Client: Which surface of the target does this nanobody cover? The target is the S1 motif domain of polyribonucleotide nucleotidyltransferase from Endomicrobium trichonymphae.

Target: GKIYKSRVTKIMAFGAFAEILPGKEGLIHISQLSNRHTKRVEDVVKEGDEVKVKVIEIDKQGRINLSIK

Starting binder: QVQLVESGGGLVQAGDSLRLSCAASGRTSSLKAMAWFRQAPGKEREFVAAIQLSSGKTYYADSVRGRFTISKDNAKNTVNLRMNSLKSEDTAIYYCAASRYFIWDVEDFEDLVDYWGQGTQVTVSS

Folding the sequences together gives this model.
Amino acid sequence: GKIYKSRVTKIMAFGAFAEILPGKEGLIHISQLSNRHTKRVEDVVKEGDEVKVKVIEIDKQGRINLSIK
Amino acid sequence: QVQLVESGGGLVQAGDSLRLSCAASGRTSSLKAMAWFRQAPGKEREFVAAIQLSSGKTYYADSVRGRFTISKDNAKNTVNLRMNSLKSEDTAIYYCAASRYFIWDVEDFEDLVDYWGQGTQVTVSS
């Protein structure tokens, strides 16, 4: 649930990767980019954008799930 | 900076087994995943197998599932690809790949690769 200032590092069809701490990236899934349905990730964010994100889950593999919401 | 060095390639007969190794050196603590890709003459590079370094979870292309096994050493800086029941269709240059990103979708993983090895030739003769 912790909130981080992040930087978008990579855009994929399924979401955007964002760095929350040095060497720590999470994924903002396309469904987590806004409260509305997002058709394309690049309509909401671009590489290099600074965005405030919340950590919503860290799964069993250690993958960090992020949300802009 | 990470360097990847493949070894173990060669010429073998159909039905044989071969083991490829990939040693990672440099700033390897940032790596989250390692993988093997291959490229046959005249074809696009294709995904073969991958491993999530923290969990050990593995992923395989359908064409190699059941025949190839990716594994890591406990040191997590070396991954191996054991290739059993080799076919002429497996002839290719095999590339080691590494990423600072976790694997989320194997179909898109190639775009997340940060480091590539130089490749090792595997040739399967009939």

Consultant: It covers several strands and their adjoining loops, where hydrophobic side chains lie among polar and charged ones, using its CDR2 and CDR3 loops. Numbering runs sequentially along each chain, not by an antibody scheme. Every structure and outcome here is computed, with no laboratory measurement behind it.

Client: The first step is L112M. Leu112, in the binder's CDR3, rests against target Lys10, Met12 and Phe17. Does the replacement weaken or strengthen the grip?

Consultant: It weakens the predicted grip, and no reliable pose emerges. Methionine may be too flexible to pack as firmly as a branched side chain. The starting design remains the incumbent, our best so far.

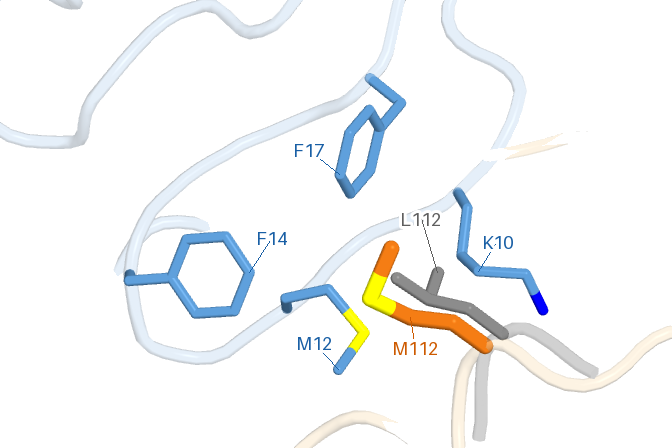
L112M near target Lys10, Met12, Phe14 and Phe17, with the old side chain gray, the new one orange and target residues blue. Here and below, any dashes link polar atoms that lie close in one sampled model; the description keeps to bonds found in a majority of the models.

Client: Ile103, in CDR3, hydrogen-bonds through its backbone to target Arg63. After I103V, is binding more or less avid?

Consultant: Apparently neither; predicted binding looks unchanged, so the incumbent stays. Valine keeps that bond, which plausibly needs no particular side-chain contact, although binder Ser54 loses its bond to the target's Gln61 backbone.

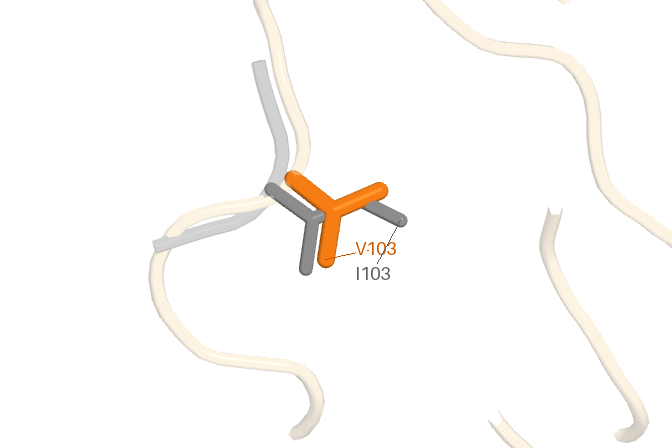
I103V, with no target residue close enough to draw.

Client: Phe102, in CDR3, lies against target Gly62 and Arg63. What do you predict for complex formation with F102V?

Consultant: It is predicted to be disfavoured, with no dependable pose. Valine probably cannot cover the glycine and arginine as a flat ring does.

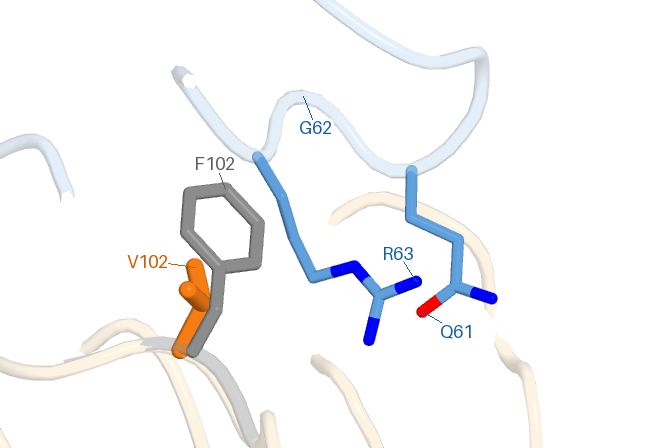
F102V beside target Gln61, Gly62 and Arg63.

Client: Asp108, in CDR3, touches target Phe14. Does D108Y reduce binding?

Consultant: No, it increases predicted binding and joins the incumbent. Tyrosine contacts both Ala13 and Phe14, and a ring likely suits this hydrophobic target loop better than a carboxylate. The gain comes despite binder Asp111 losing its backbone bond to target Lys10.

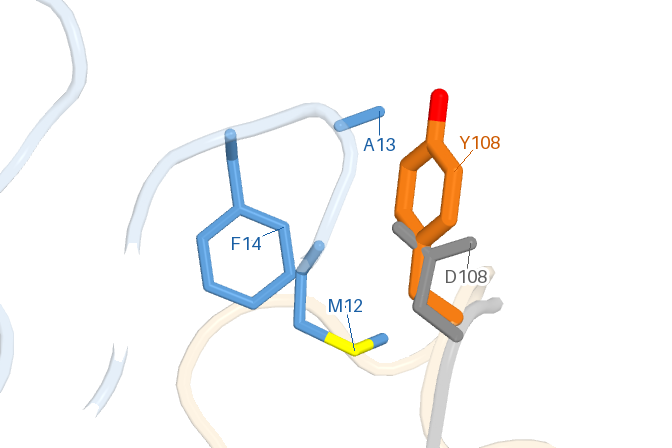
D108Y beside target Met12, Ala13 and Phe14.

Client: Trp104, in CDR3, nestles among target Phe14, Phe17, Leu27, Arg63, Ile64 and Asn65. Imagine the incumbent with only W104Y changed. How does affinity compare?

Consultant: Predicted affinity is much lower, and the binder has no convincing placement. Tyrosine's single ring probably cannot fill the space that tryptophan's fused rings occupy.

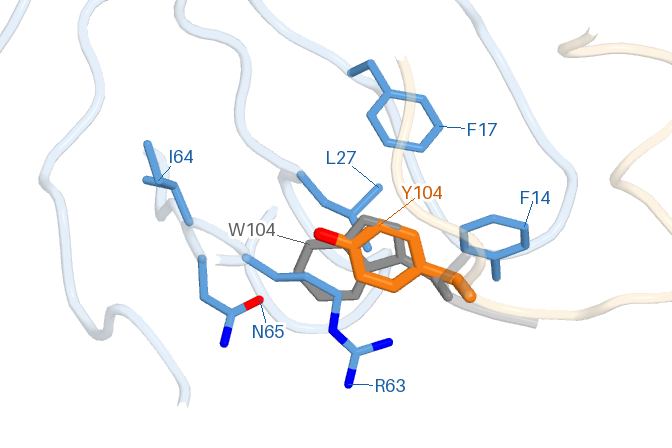
W104Y among target Phe14, Phe17, Leu27, Arg63, Ile64 and Asn65.

Client: Tyr101, in CDR3, hydrogen-bonds to target Thr9 and leans on Lys10, Phe17 and Glu25. Does Y101A loosen or tighten the grip?

Consultant: It greatly loosens the modelled grip, leaving no trustworthy pose. Alanine removes both ring and hydroxyl, so either loss could be responsible.

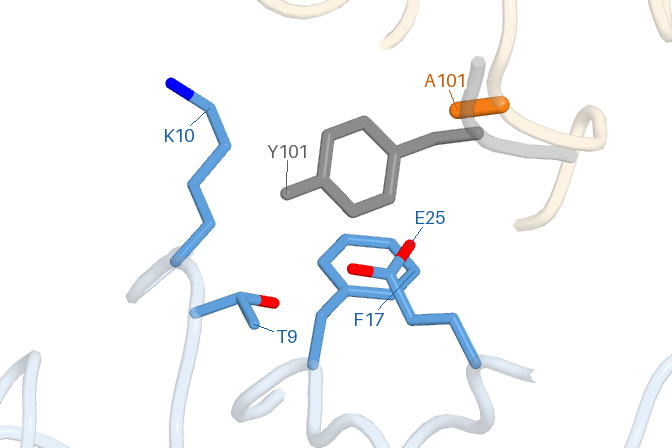
Y101A near target Thr9, Lys10, Phe17 and Glu25.

Client: After Y101S, replacing that same tyrosine, is binding more or less avid?

Consultant: Far less avid in the prediction, again without a settled pose. Serine has a hydroxyl, but is presumably too short to reach target Thr9 or cover its neighbours.

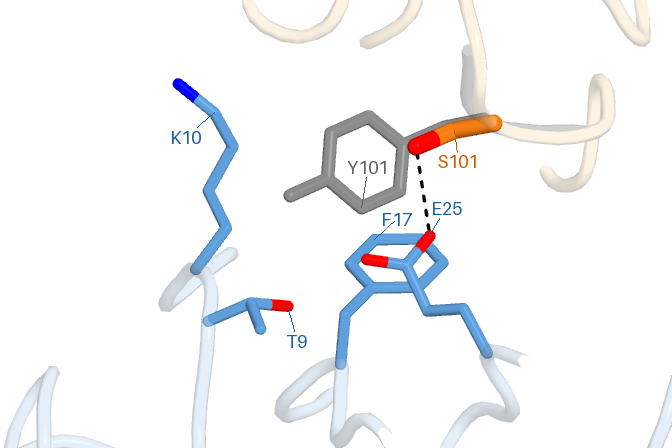
Y101S near target Thr9, Lys10, Phe17 and Glu25.

Client: And what does Y101I do to complex formation?

Consultant: It is predicted to be strongly disfavoured, and the pose is again uncertain. Hydrophobic bulk alone seems insufficient. Together, these replacements suggest that the site needs tyrosine's reach, ring and perhaps hydroxyl.

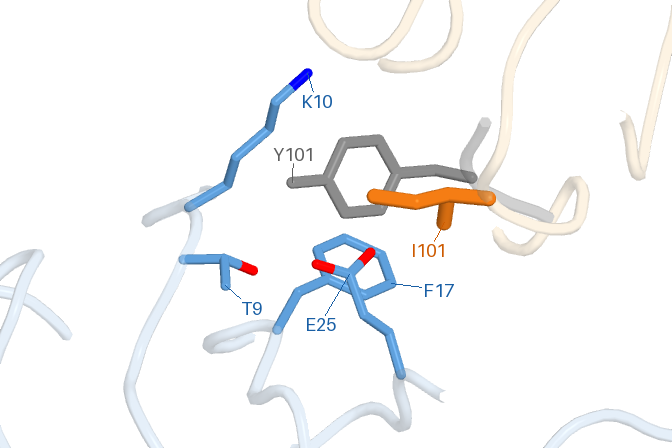
Y101I near target Thr9, Lys10, Phe17 and Glu25.

Client: Asp111, in CDR3, now only grazes target Lys10 and Met12. Does D111Y reduce binding?

Consultant: Yes, predicted binding falls sharply, and no credible pose remains. Such light contacts don't explain that; the ring may crowd the loop, or the negative charge may matter near Lys10.

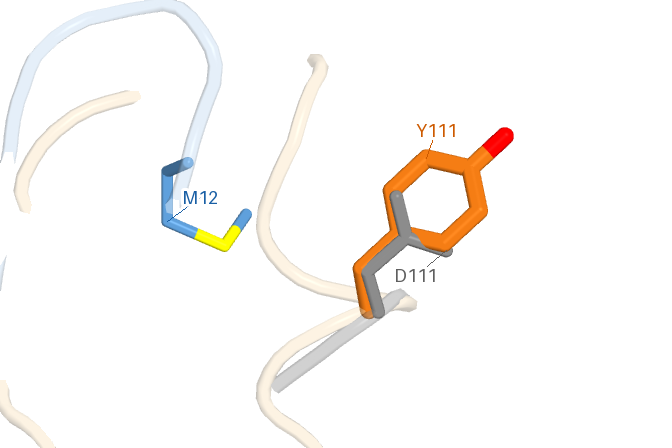
D111Y beside target Met12.

Client: Imagine the incumbent with F102P, replacing the ring against target Gly62 and Arg63. How does affinity compare?

Consultant: Expected affinity is lower. Proline keeps the Arg63 contact but loses Gly62, probably because it covers less surface. Binder Asp111 regains its backbone bond to target Lys10, but that is not enough.

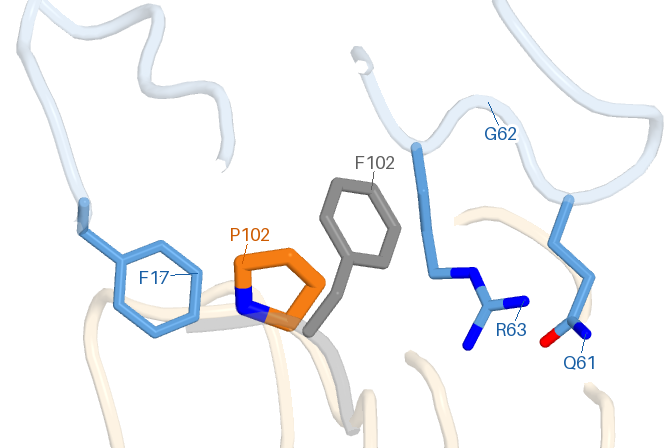
F102P near target Phe17, Gln61, Gly62 and Arg63.

Client: Back at Asp111, which brushes target Lys10 and Met12, does D111E weaken or strengthen the grip?

Consultant: It strengthens the predicted grip, and the incumbent takes it on. Glutamate settles against Met12. Its extra methylene probably adds reach while preserving the charge, without tyrosine's bulk.

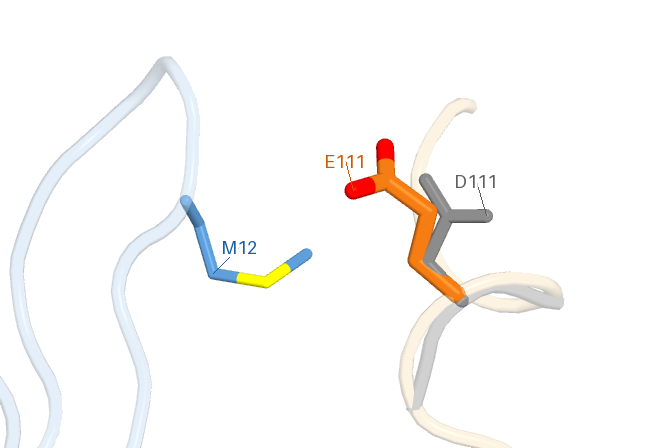
D111E beside target Met12.

Client: After I103W, at the residue whose backbone bonds to target Arg63, is binding more or less avid?

Consultant: Much less avid, the prediction suggests, with no firm pose. Isoleucine and valine both branch close to the backbone and may hold the loop in shape, whereas bulky tryptophan may distort it.

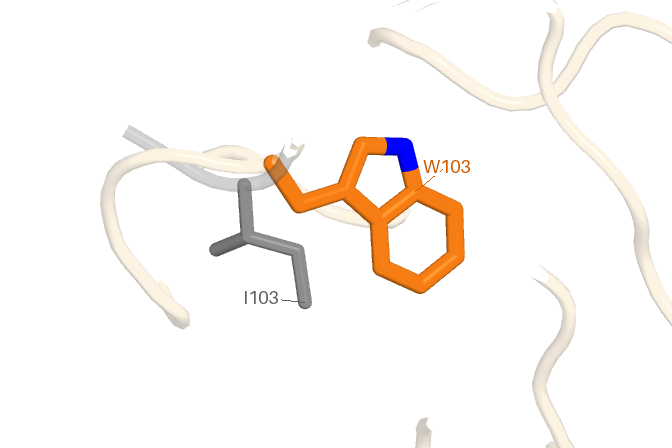
I103W, with no target residue close enough to draw.

Client: Leu112 still meets target Lys10, Met12 and Phe17. Predict the effect of L112V on complex formation.

Consultant: It is predicted to be essentially unaffected, so the incumbent stands. Valine keeps Lys10 and Met12 but loses Phe17, suggesting that this residue can do without that contact.

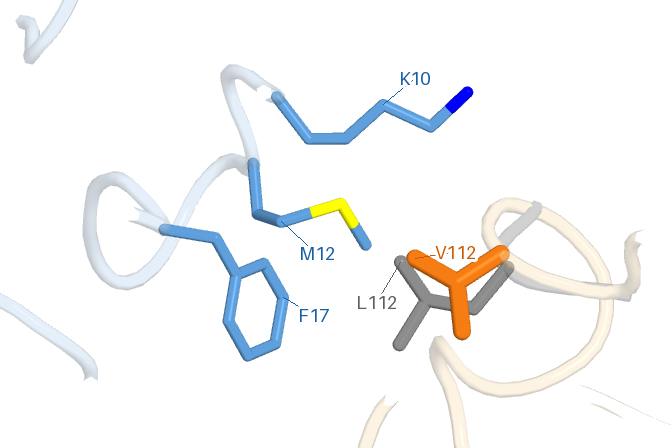
L112V near target Lys10, Met12 and Phe17.

Client: Does L112I, replacing the same leucine, reduce binding?

Consultant: No, computed binding increases, making this the incumbent. Isoleucine contacts target Lys10 and Met12, and binder Glu111 gains a backbone hydrogen bond to Lys10. Combining valine's branching with leucine's size may position this stretch of loop better.

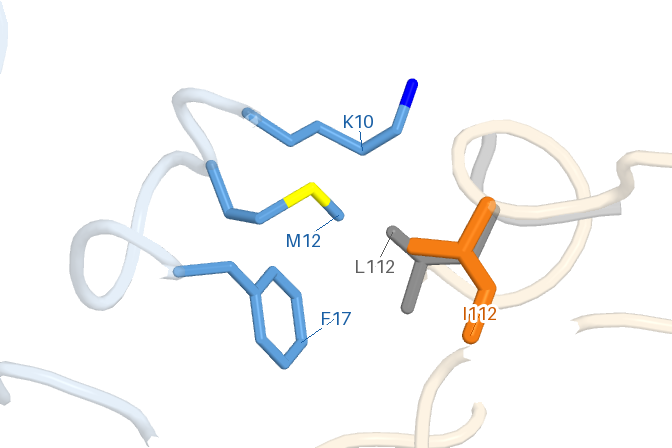
L112I near target Lys10, Met12 and Phe17.

Client: Imagine the incumbent with W104Q, replacing the tryptophan that spans the target from Phe14 to Asn65. How does affinity compare?

Consultant: Predicted affinity is far lower, with no reliable pose. A smaller, polar side chain probably leaves target Phe14, Phe17 and Leu27 poorly covered, consistent with the tyrosine result.

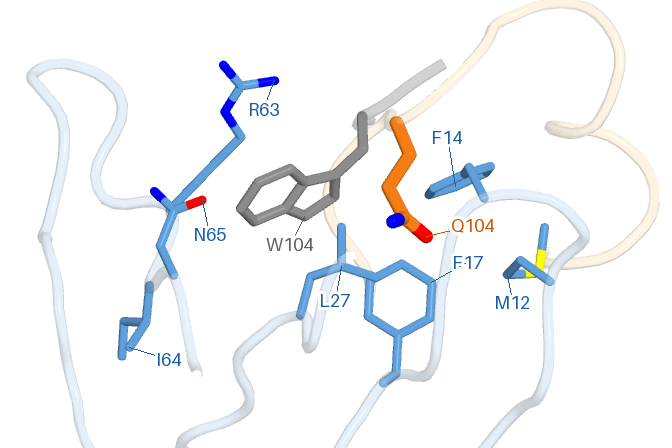
W104Q, laid onto the earlier design's pose, among target Met12, Phe14, Phe17, Leu27, Arg63, Ile64 and Asn65.

Client: Ser54, in CDR2, hydrogen-bonds to the backbone of target Gln61. Does S54D loosen or tighten the grip?

Consultant: It loosens the predicted grip. Aspartate makes no lasting target contact, perhaps because it cannot donate a hydrogen bond as serine's hydroxyl can. Bonds from binder Ser55 to target Gln61 and from binder Glu111 to target Lys10 also disappear.

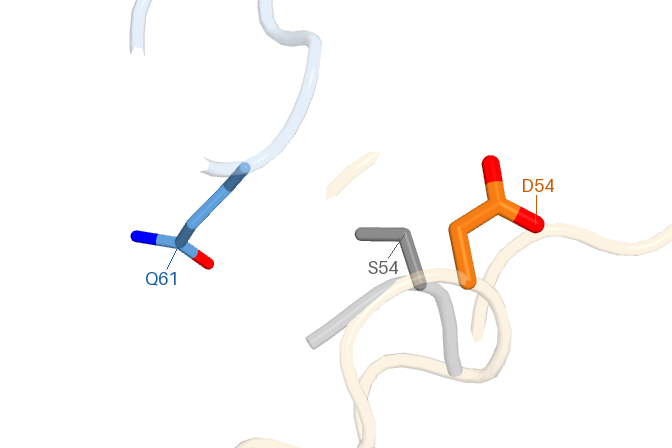
S54D beside target Gln61.

Client: Tyr108 now covers target Met12, Ala13 and Phe14. After Y108V, is binding more or less avid?

Consultant: Less avid, as modelled. Valine retains Met12 and Phe14 but misses Ala13, and binder Ser55 loses its bond to target Gln61. The ring's breadth seems to matter beyond simple hydrophobicity.

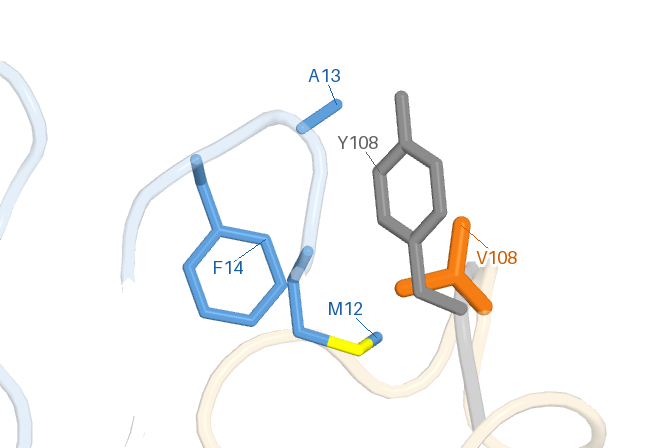
Y108V beside target Met12, Ala13 and Phe14.

Client: Phe102 still lies on target Gly62 and Arg63. What does F102W do to complex formation?

Consultant: It is predicted to be strongly disfavoured. Tryptophan keeps both contacts and reaches target Gln61, but binder Gln52 and Ser54 lose their hydrogen bonds to that residue. The larger ring probably intrudes on CDR2's hold.

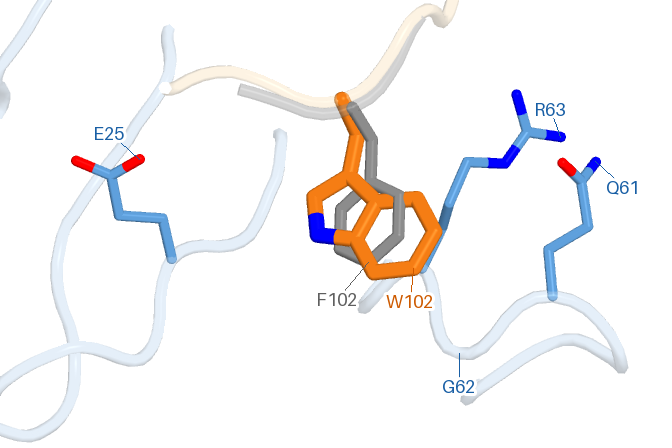
F102W near target Glu25, Gln61, Gly62 and Arg63.

Client: Which design comes out best overall?

Consultant: The one carrying D108Y, D111E and L112I. Its predicted binding is far better than the starting design's, though the modelled interface is only moderately certain.

Final binder: QVQLVESGGGLVQAGDSLRLSCAASGRTSSLKAMAWFRQAPGKEREFVAAIQLSSGKTYYADSVRGRFTISKDNAKNTVNLRMNSLKSEDTAIYYCAASRYFIWDVEYFEEIVDYWGQGTQVTVSS

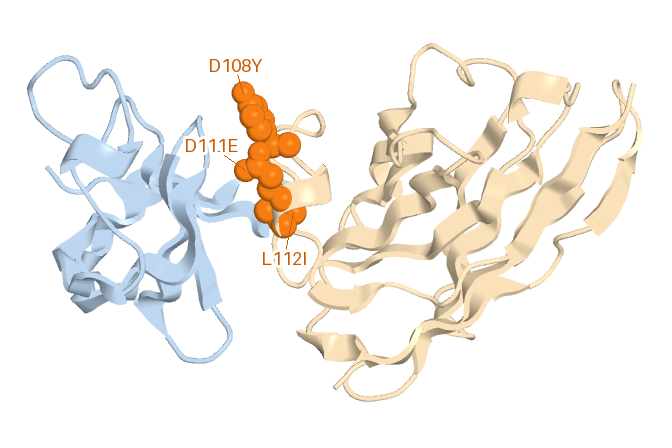
The final complex, with the target pale blue, the binder pale orange and side chains that differ from the start as orange spheres.

Client: So what does this target want from a binder?

Consultant: The predictions favour an aromatic core in CDR3: Trp104 on the target patch around Phe14, Phe17 and Leu27, Tyr101 reaching target Thr9, and Phe102 over target Gly62 and Arg63. Binder position 103 bonds through its backbone and accepts isoleucine or valine.

Along the target stretch from Lys10 to Phe14, they favour tyrosine at binder position 108, glutamate at 111 and isoleucine at 112. In CDR2, they favour keeping neutral, polar Gln52, Ser54 and Ser55 hydrogen-bonded to target Gln61.

They argue against shrinking the binder's aromatic side chains at 101, 102, 104 or 108, and against tryptophan at 102 or 103, tyrosine at 111, methionine at 112 and aspartate at 54. Extra bulk seems useful only where it adds contact without disturbing its neighbours.